# Fitting a minibinder to a secretion sorting domain

An exposed hydrophobic patch bordered by arginines poses a chemical problem: a binder must cover the nonpolar side chains while leaving the charges solvated or paired. Such a site lies on the target, a secretion system C-terminal sorting domain-containing protein from Cytophagia.

Target sequence: MFAAFSVSAQTQALANRTSTDPNEKLKVEIFPNPTSDFLNIDLSNLNLKKPQLEIRSIIGTKMAVNVEDNGPKKYKVDVQSFPRGYYLVLVRDDRSKFQQTVRFSKK

Starting 75-residue binder: SLPELTEAEKRKVRRFLENNADLVEELMKKYGLSKRDILNMGELFMRERKRAGVTDYSHVYEIFKAFVEVVPENQ

Predicted complex (target, then binder):
Amino acid sequence: MFAAFSVSAQTQALANRTSTDPNEKLKVEIFPNPTSDFLNIDLSNLNLKKPQLEIRSIIGTKMAVNVEDNGPKKYKVDVQSFPRGYYLVLVRDDRSKFQQTVRFSKK
Amino acid sequence: SLPELTEAEKRKVRRFLENNADLVEELMKKYGLSKRDILNMGELFMRERKRAGVTDYSHVYEIFKAFVEVVPENQ
């Protein structure tokens, strides 16, 4: 069990490090990458209201996929039928004015 | 093999790059690419799309950016 003094010292050090990192950016998390069968998409670190997801090939082909819920703000995509190559997860939420594109490799 | 682009299609590639100079500058700096390199990549991108019958221009800025970024990882 942490002593109160020990916890305070760690918190202060982390706060100083955090305050000096102006480039920290929230990101859509995907894994595994590369993947062979399924891609997990985790939006739980983002304050999104009505996210929309698309999967596209690296040249823009819209991939027909079912995006399954896998917990709060977590999704799972079956990519077993995808040809080997690079693909994009596009996450968009007009309500929070959010848009991010993340690349993954299908092996 | 990849199809050739018409002159009109080549002009569309150049116009896209001209309208997205911020993206071109970013890719040039990040990967040490020339404007000619970016133009060649834009034409390759369009030829691949032409072969595949892809006509959807939604999100093309981000898709093209990702396309160019793949080259350093595989070549």

All structures and outcomes came from comparing computed models, and none was measured.

Target I58, I59, G60 and T61 formed a loop beside strands bearing R56, Y86, L88, L90, T101 and R103. The binder met them with helices 3 and 4 and the connecting loop. Each step changed the parent sequence, meaning the best binder so far, and only predicted improvements were carried forward.

## Step 1: R to W at position 49

Binder R49, in helix 3, lay against target I59 and hydrogen-bonded to its backbone. With tryptophan present, the binder's predicted hold loosened greatly. No reliable complex emerged, perhaps because the rigid ring could not reproduce arginine's reach to the backbone.

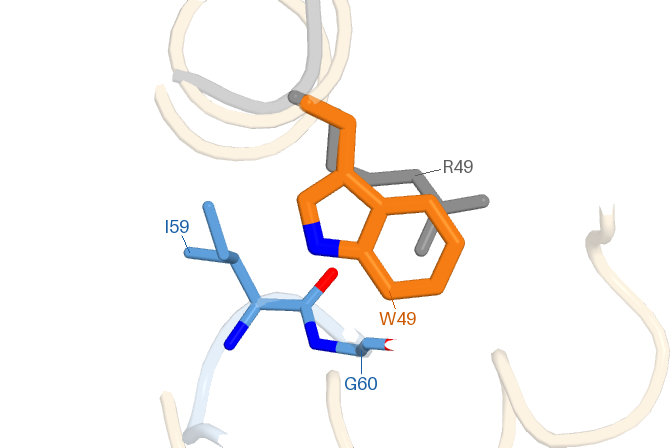
R to W at position 49 near target I59 and G60, with the old side chain gray, the new one orange and target residues blue. Throughout, dashed lines are the polar contacts of just the one model drawn; only those that persist from model to model count as bonds in the text.

## Step 2: S to L at position 58, A to I at position 66

The binder's loop residue S58 grazed target R56, and its helix 4 residue A66 rested on target L88. Relative to the parent sequence, the pair seemed to disfavor modelled complex formation. The leucine met target R56 and the isoleucine added target T101 and R103, but the binder shifted, losing polar bonds to target R103 and Y86. Those losses probably outweighed the added packing.

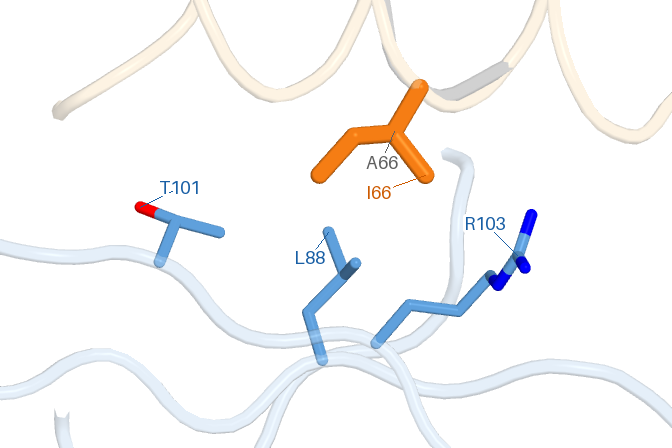
A to I at position 66, with target L88, T101 and R103.

## Step 3: E to R at position 48, A to V at position 66, N to D at position 74

These positions touched target I59, L88 and Y86, respectively. Predicted binding was sharply diminished by the changes. Without a dependable pose, the contacts offered no explanation.

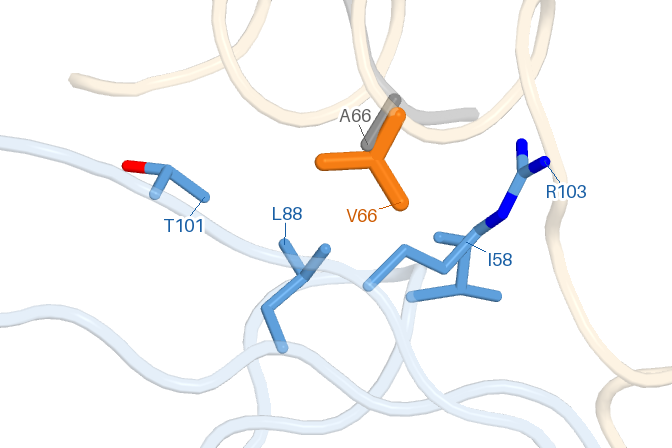
A to V at position 66, with target I58, L88, T101 and R103.

## Step 4: E to R at position 69

Binder E69, in helix 4, brushed target R103. Were the binder to take on arginine, the expected result would be a loss of binding. Two positive charges now sat together, and their repulsion may have caused the shift that broke binder E73's salt bridge to target R103 and binder N74's hydrogen bond to target Y86.

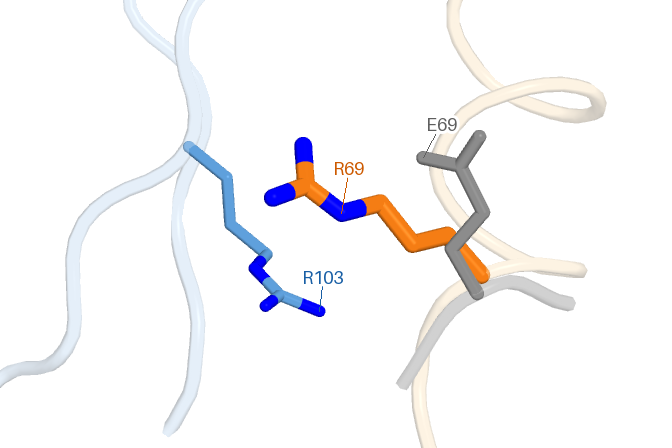
E to R at position 69, with target R103.

## Step 5: N to E at position 19, F to L at position 45, V to I at position 71

Binder F45, in helix 3, contacted target I59; the other two had no stable contacts. There was reason to expect stronger binding, and this variant became the parent sequence. Leucine still met target I59, while binder I63 left target L88 as the pose adjusted. The smaller side chain may have fitted better, although its effect was not isolated.

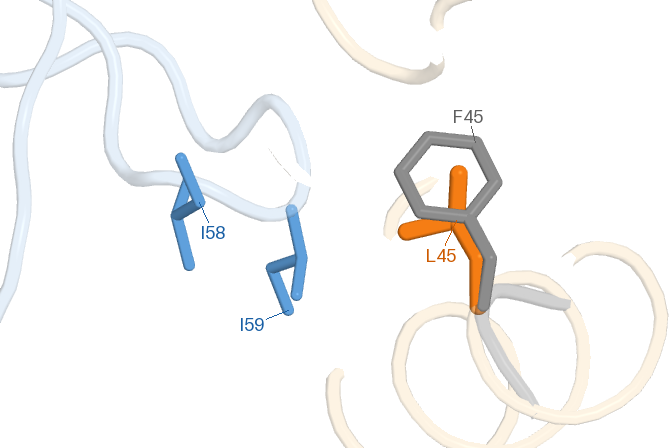
F to L at position 45, with target I58 and I59.

## Step 6: L to A at position 45, V to S at position 54

Binder L45 covered target I59, and binder V54, in the loop, met target T61. Carrying both changes, the binder was severely impaired in predicted binding. It could not be placed reliably, plausibly because too much nonpolar surface had been removed.

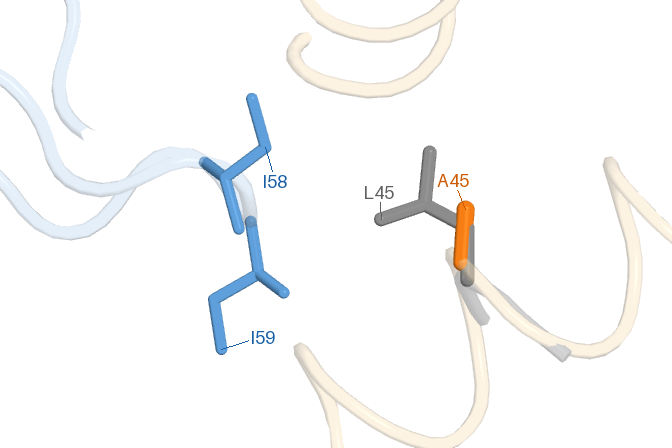
L to A at position 45, with target I58 and I59.

## Step 7: V to F at position 54

Binder V54, against target T61, was now changed alone. Provided phenylalanine was present, the modelled hold loosened drastically. No convincing pose remained, suggesting insufficient room for a ring.

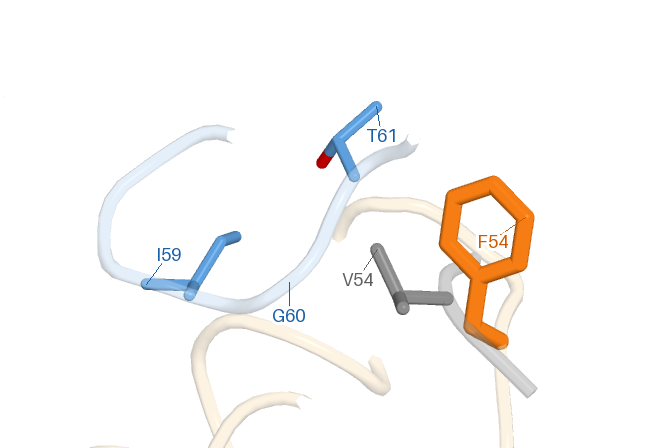
V to F at position 54, with target I59, G60 and T61.

## Step 8: E to K at position 18, L to F at position 45, R to K at position 49

Binder L45 and R49 both touched target I59, whereas binder E18, in helix 1, lacked a steady partner. Compared with the parent sequence, the changes appeared to strongly disfavor the computed complex. The pose moved, yet both contacts and the backbone hydrogen bond survived, leaving the loss unexplained.

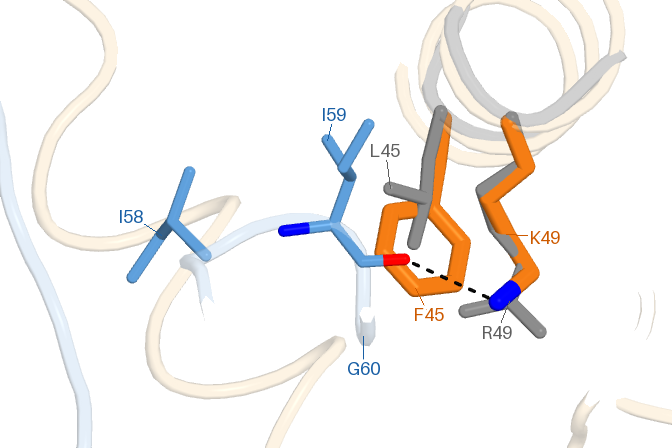
R to K at position 49 and L to F at position 45, with target I58, I59 and G60.

## Step 9: E to S at position 4, N to K at position 40, L to I at position 44

Neither binder E4, near the amino terminus, nor N40 and L44, in helix 3, consistently touched the target. Predicted binding was essentially unaffected. The pose shifted, but the replacements also stayed out of contact, which probably explained the tolerance.

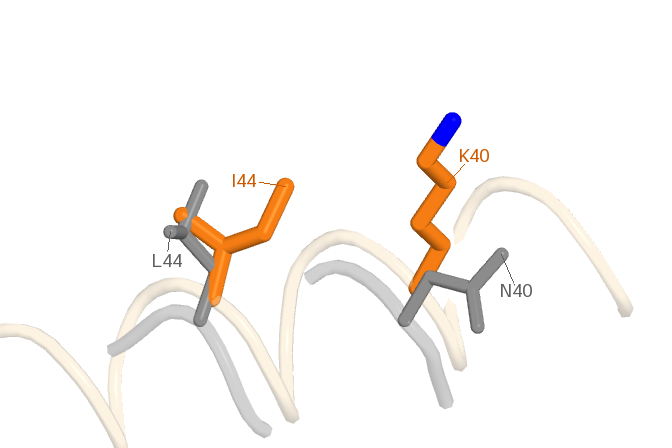
L to I at position 44 and N to K at position 40.

## Step 10: I to W at position 63

Binder I63, in helix 4, sat against target I59 and G60. Were tryptophan to replace it, the predicted result would be a large loss of binding. The complex became uncertain, likely because the bulky ring crowded the target loop.

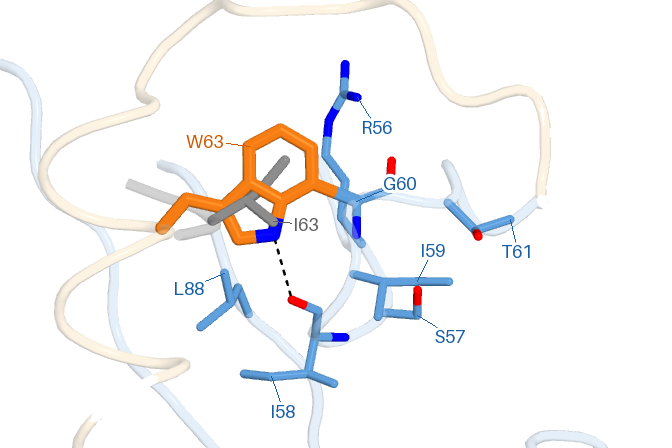
I to W at position 63, with target residues R56 through T61 and L88.

## Step 11: N to E at position 74

Binder N74, ending helix 4, now only skimmed target Y86. Binding was expected to be neither appreciably stronger nor weaker. Glutamate found no lasting partner in the shifted pose, suggesting that this edge contact contributed little.

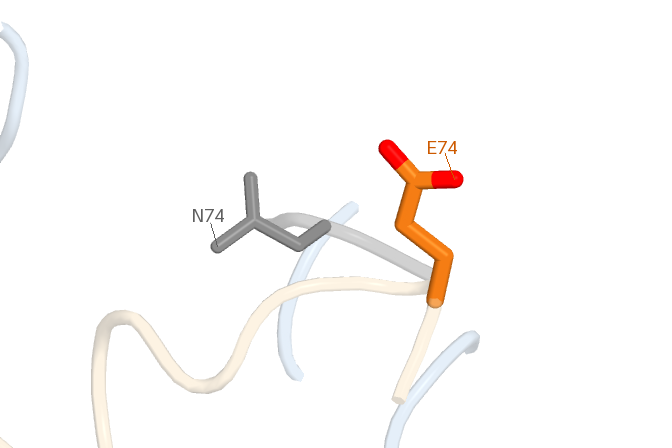
N to E at position 74.

## Step 12: E to L at position 48

Binder E48, in helix 3, scarcely reached target I59. Carrying leucine, the binder was improved in predicted binding and became the parent sequence. The pose adjusted and leucine settled against target I59, probably burying that hydrophobic side chain better than a carboxylate could.

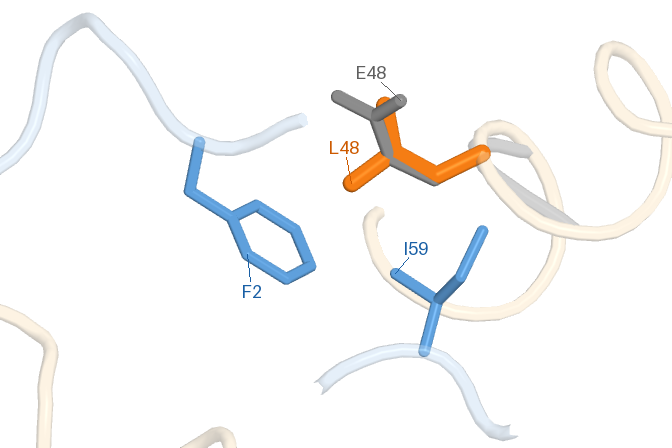
E to L at position 48, with target F2 and I59.

## Step 13: L to W at position 45, E to I at position 69, V to E at position 70

Binder L45 met target I59, binder E69 grazed target Q10 and R103, and binder V70 touched target I58, Y86 and R103. With all three changes present, the computed hold weakened greatly. Tryptophan gained a hydrogen bond to the target I58 backbone, but isoleucine had no steady contact and glutamate retained only target Y86. Charge at position 70 was one plausible cause.

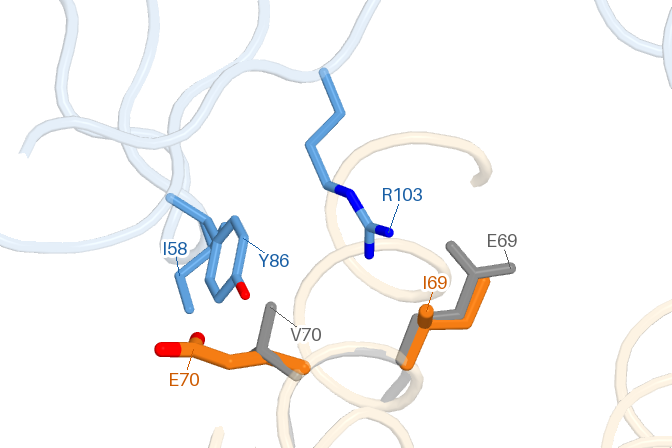
V to E at position 70 and E to I at position 69, with target I58, Y86 and R103.

## Step 14: F to W at position 67

Binder F67, in helix 4, lightly touched target I58. Relative to the parent sequence, tryptophan seemed to leave predicted complex formation about the same. It contacted target I58 and I59, so the larger ring apparently fitted without net benefit.

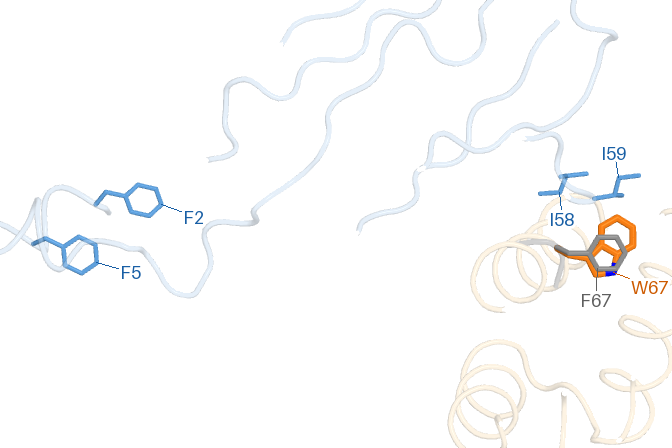
F to W at position 67, with target F2, F5, I58 and I59.

## Step 15: Y to E at position 57, P to A at position 72

Neither binder Y57, in the loop, nor P72, in helix 4, had a persistent target contact. Modelled binding was enhanced, and both changes entered the parent sequence. The replacements also lacked contacts, but binder S58 gained a hydrogen bond to target R56 and binder F67 reached target I59. Removing proline may have steadied the helix, or added negative charge may have suited the basic site.

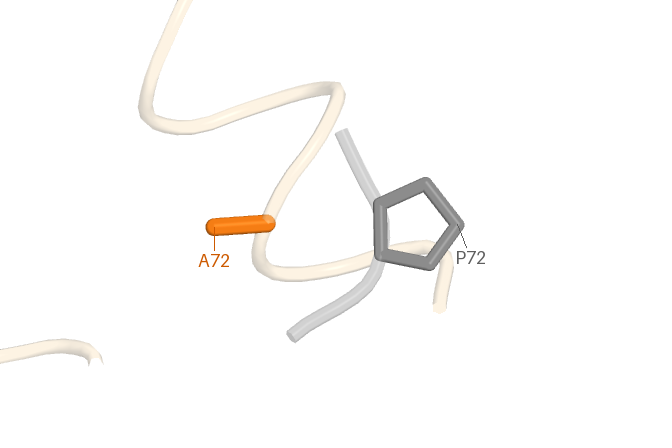
P to A at position 72.

## Step 16: A to D at position 52

Binder A52, in helix 3, made marginal contact with target I59. Were it to become aspartate, the expected result would be little change in binding. Both aspartate and binder V54 now touched target I59, a gain perhaps offset by the cost of desolvating a charge.

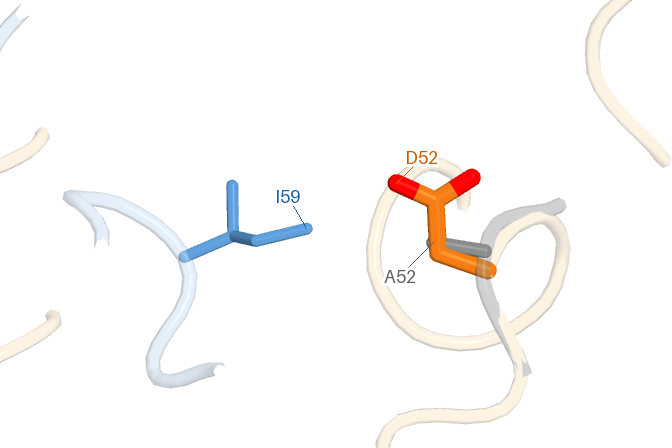
A to D at position 52, with target I59.

## Step 17: E to S at position 62, A to Y at position 66, F to L at position 67

Binder E62 met target T101, binder A66 met target L88, and binder F67 spanned target I58 and I59. There was reason to expect much weaker binding. Tyrosine added packing and a hydrogen bond to the target T101 backbone, but serine hardly reached that residue, leucine lost target I59, and binder V70 lost target I58. Poorer coverage of the target loop may have dominated.

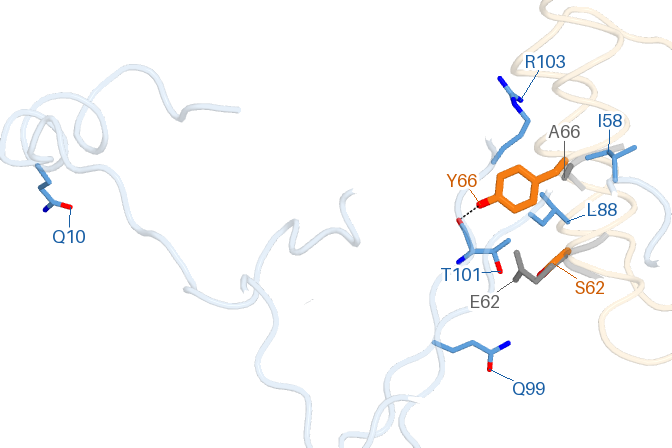
A to Y at position 66 and E to S at position 62, with target residues including L88, T101 and R103.

## What the predictions favor

The best design came from step 15. It carried E19, L45, L48, E57, I71 and A72, had a confidently modelled interface, and was predicted to bind far better than the start.

Final sequence: SLPELTEAEKRKVRRFLEENADLVEELMKKYGLSKRDILNMGELLMRLRKRAGVTDESHVYEIFKAFVEVIAENQ

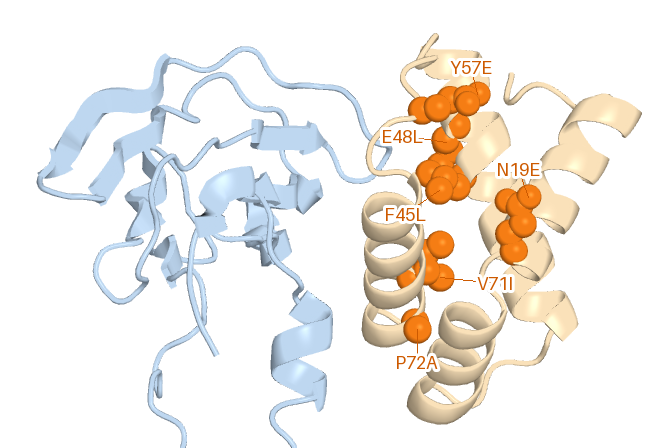
The final complex, with the target pale blue, the binder pale orange and side chains differing from the start as orange spheres.

The predictions favor enclosing the target's I58 to T61 loop with nonpolar binder side chains: aliphatic L45, L48, V54, I63 and V70, and an aromatic residue at position 67. They also favor binder R49, which bonded to the target I59 backbone. At the rim, the preferred design paired binder D56 and S58 with target R56, and acidic binder E69 and E73 with target R103.

They disfavor large rings at binder positions 49, 54 and 63, and positive charge at 69. Enlarging binder A66 or placing a charge at position 70 also appears risky, although those changes were tested only alongside others.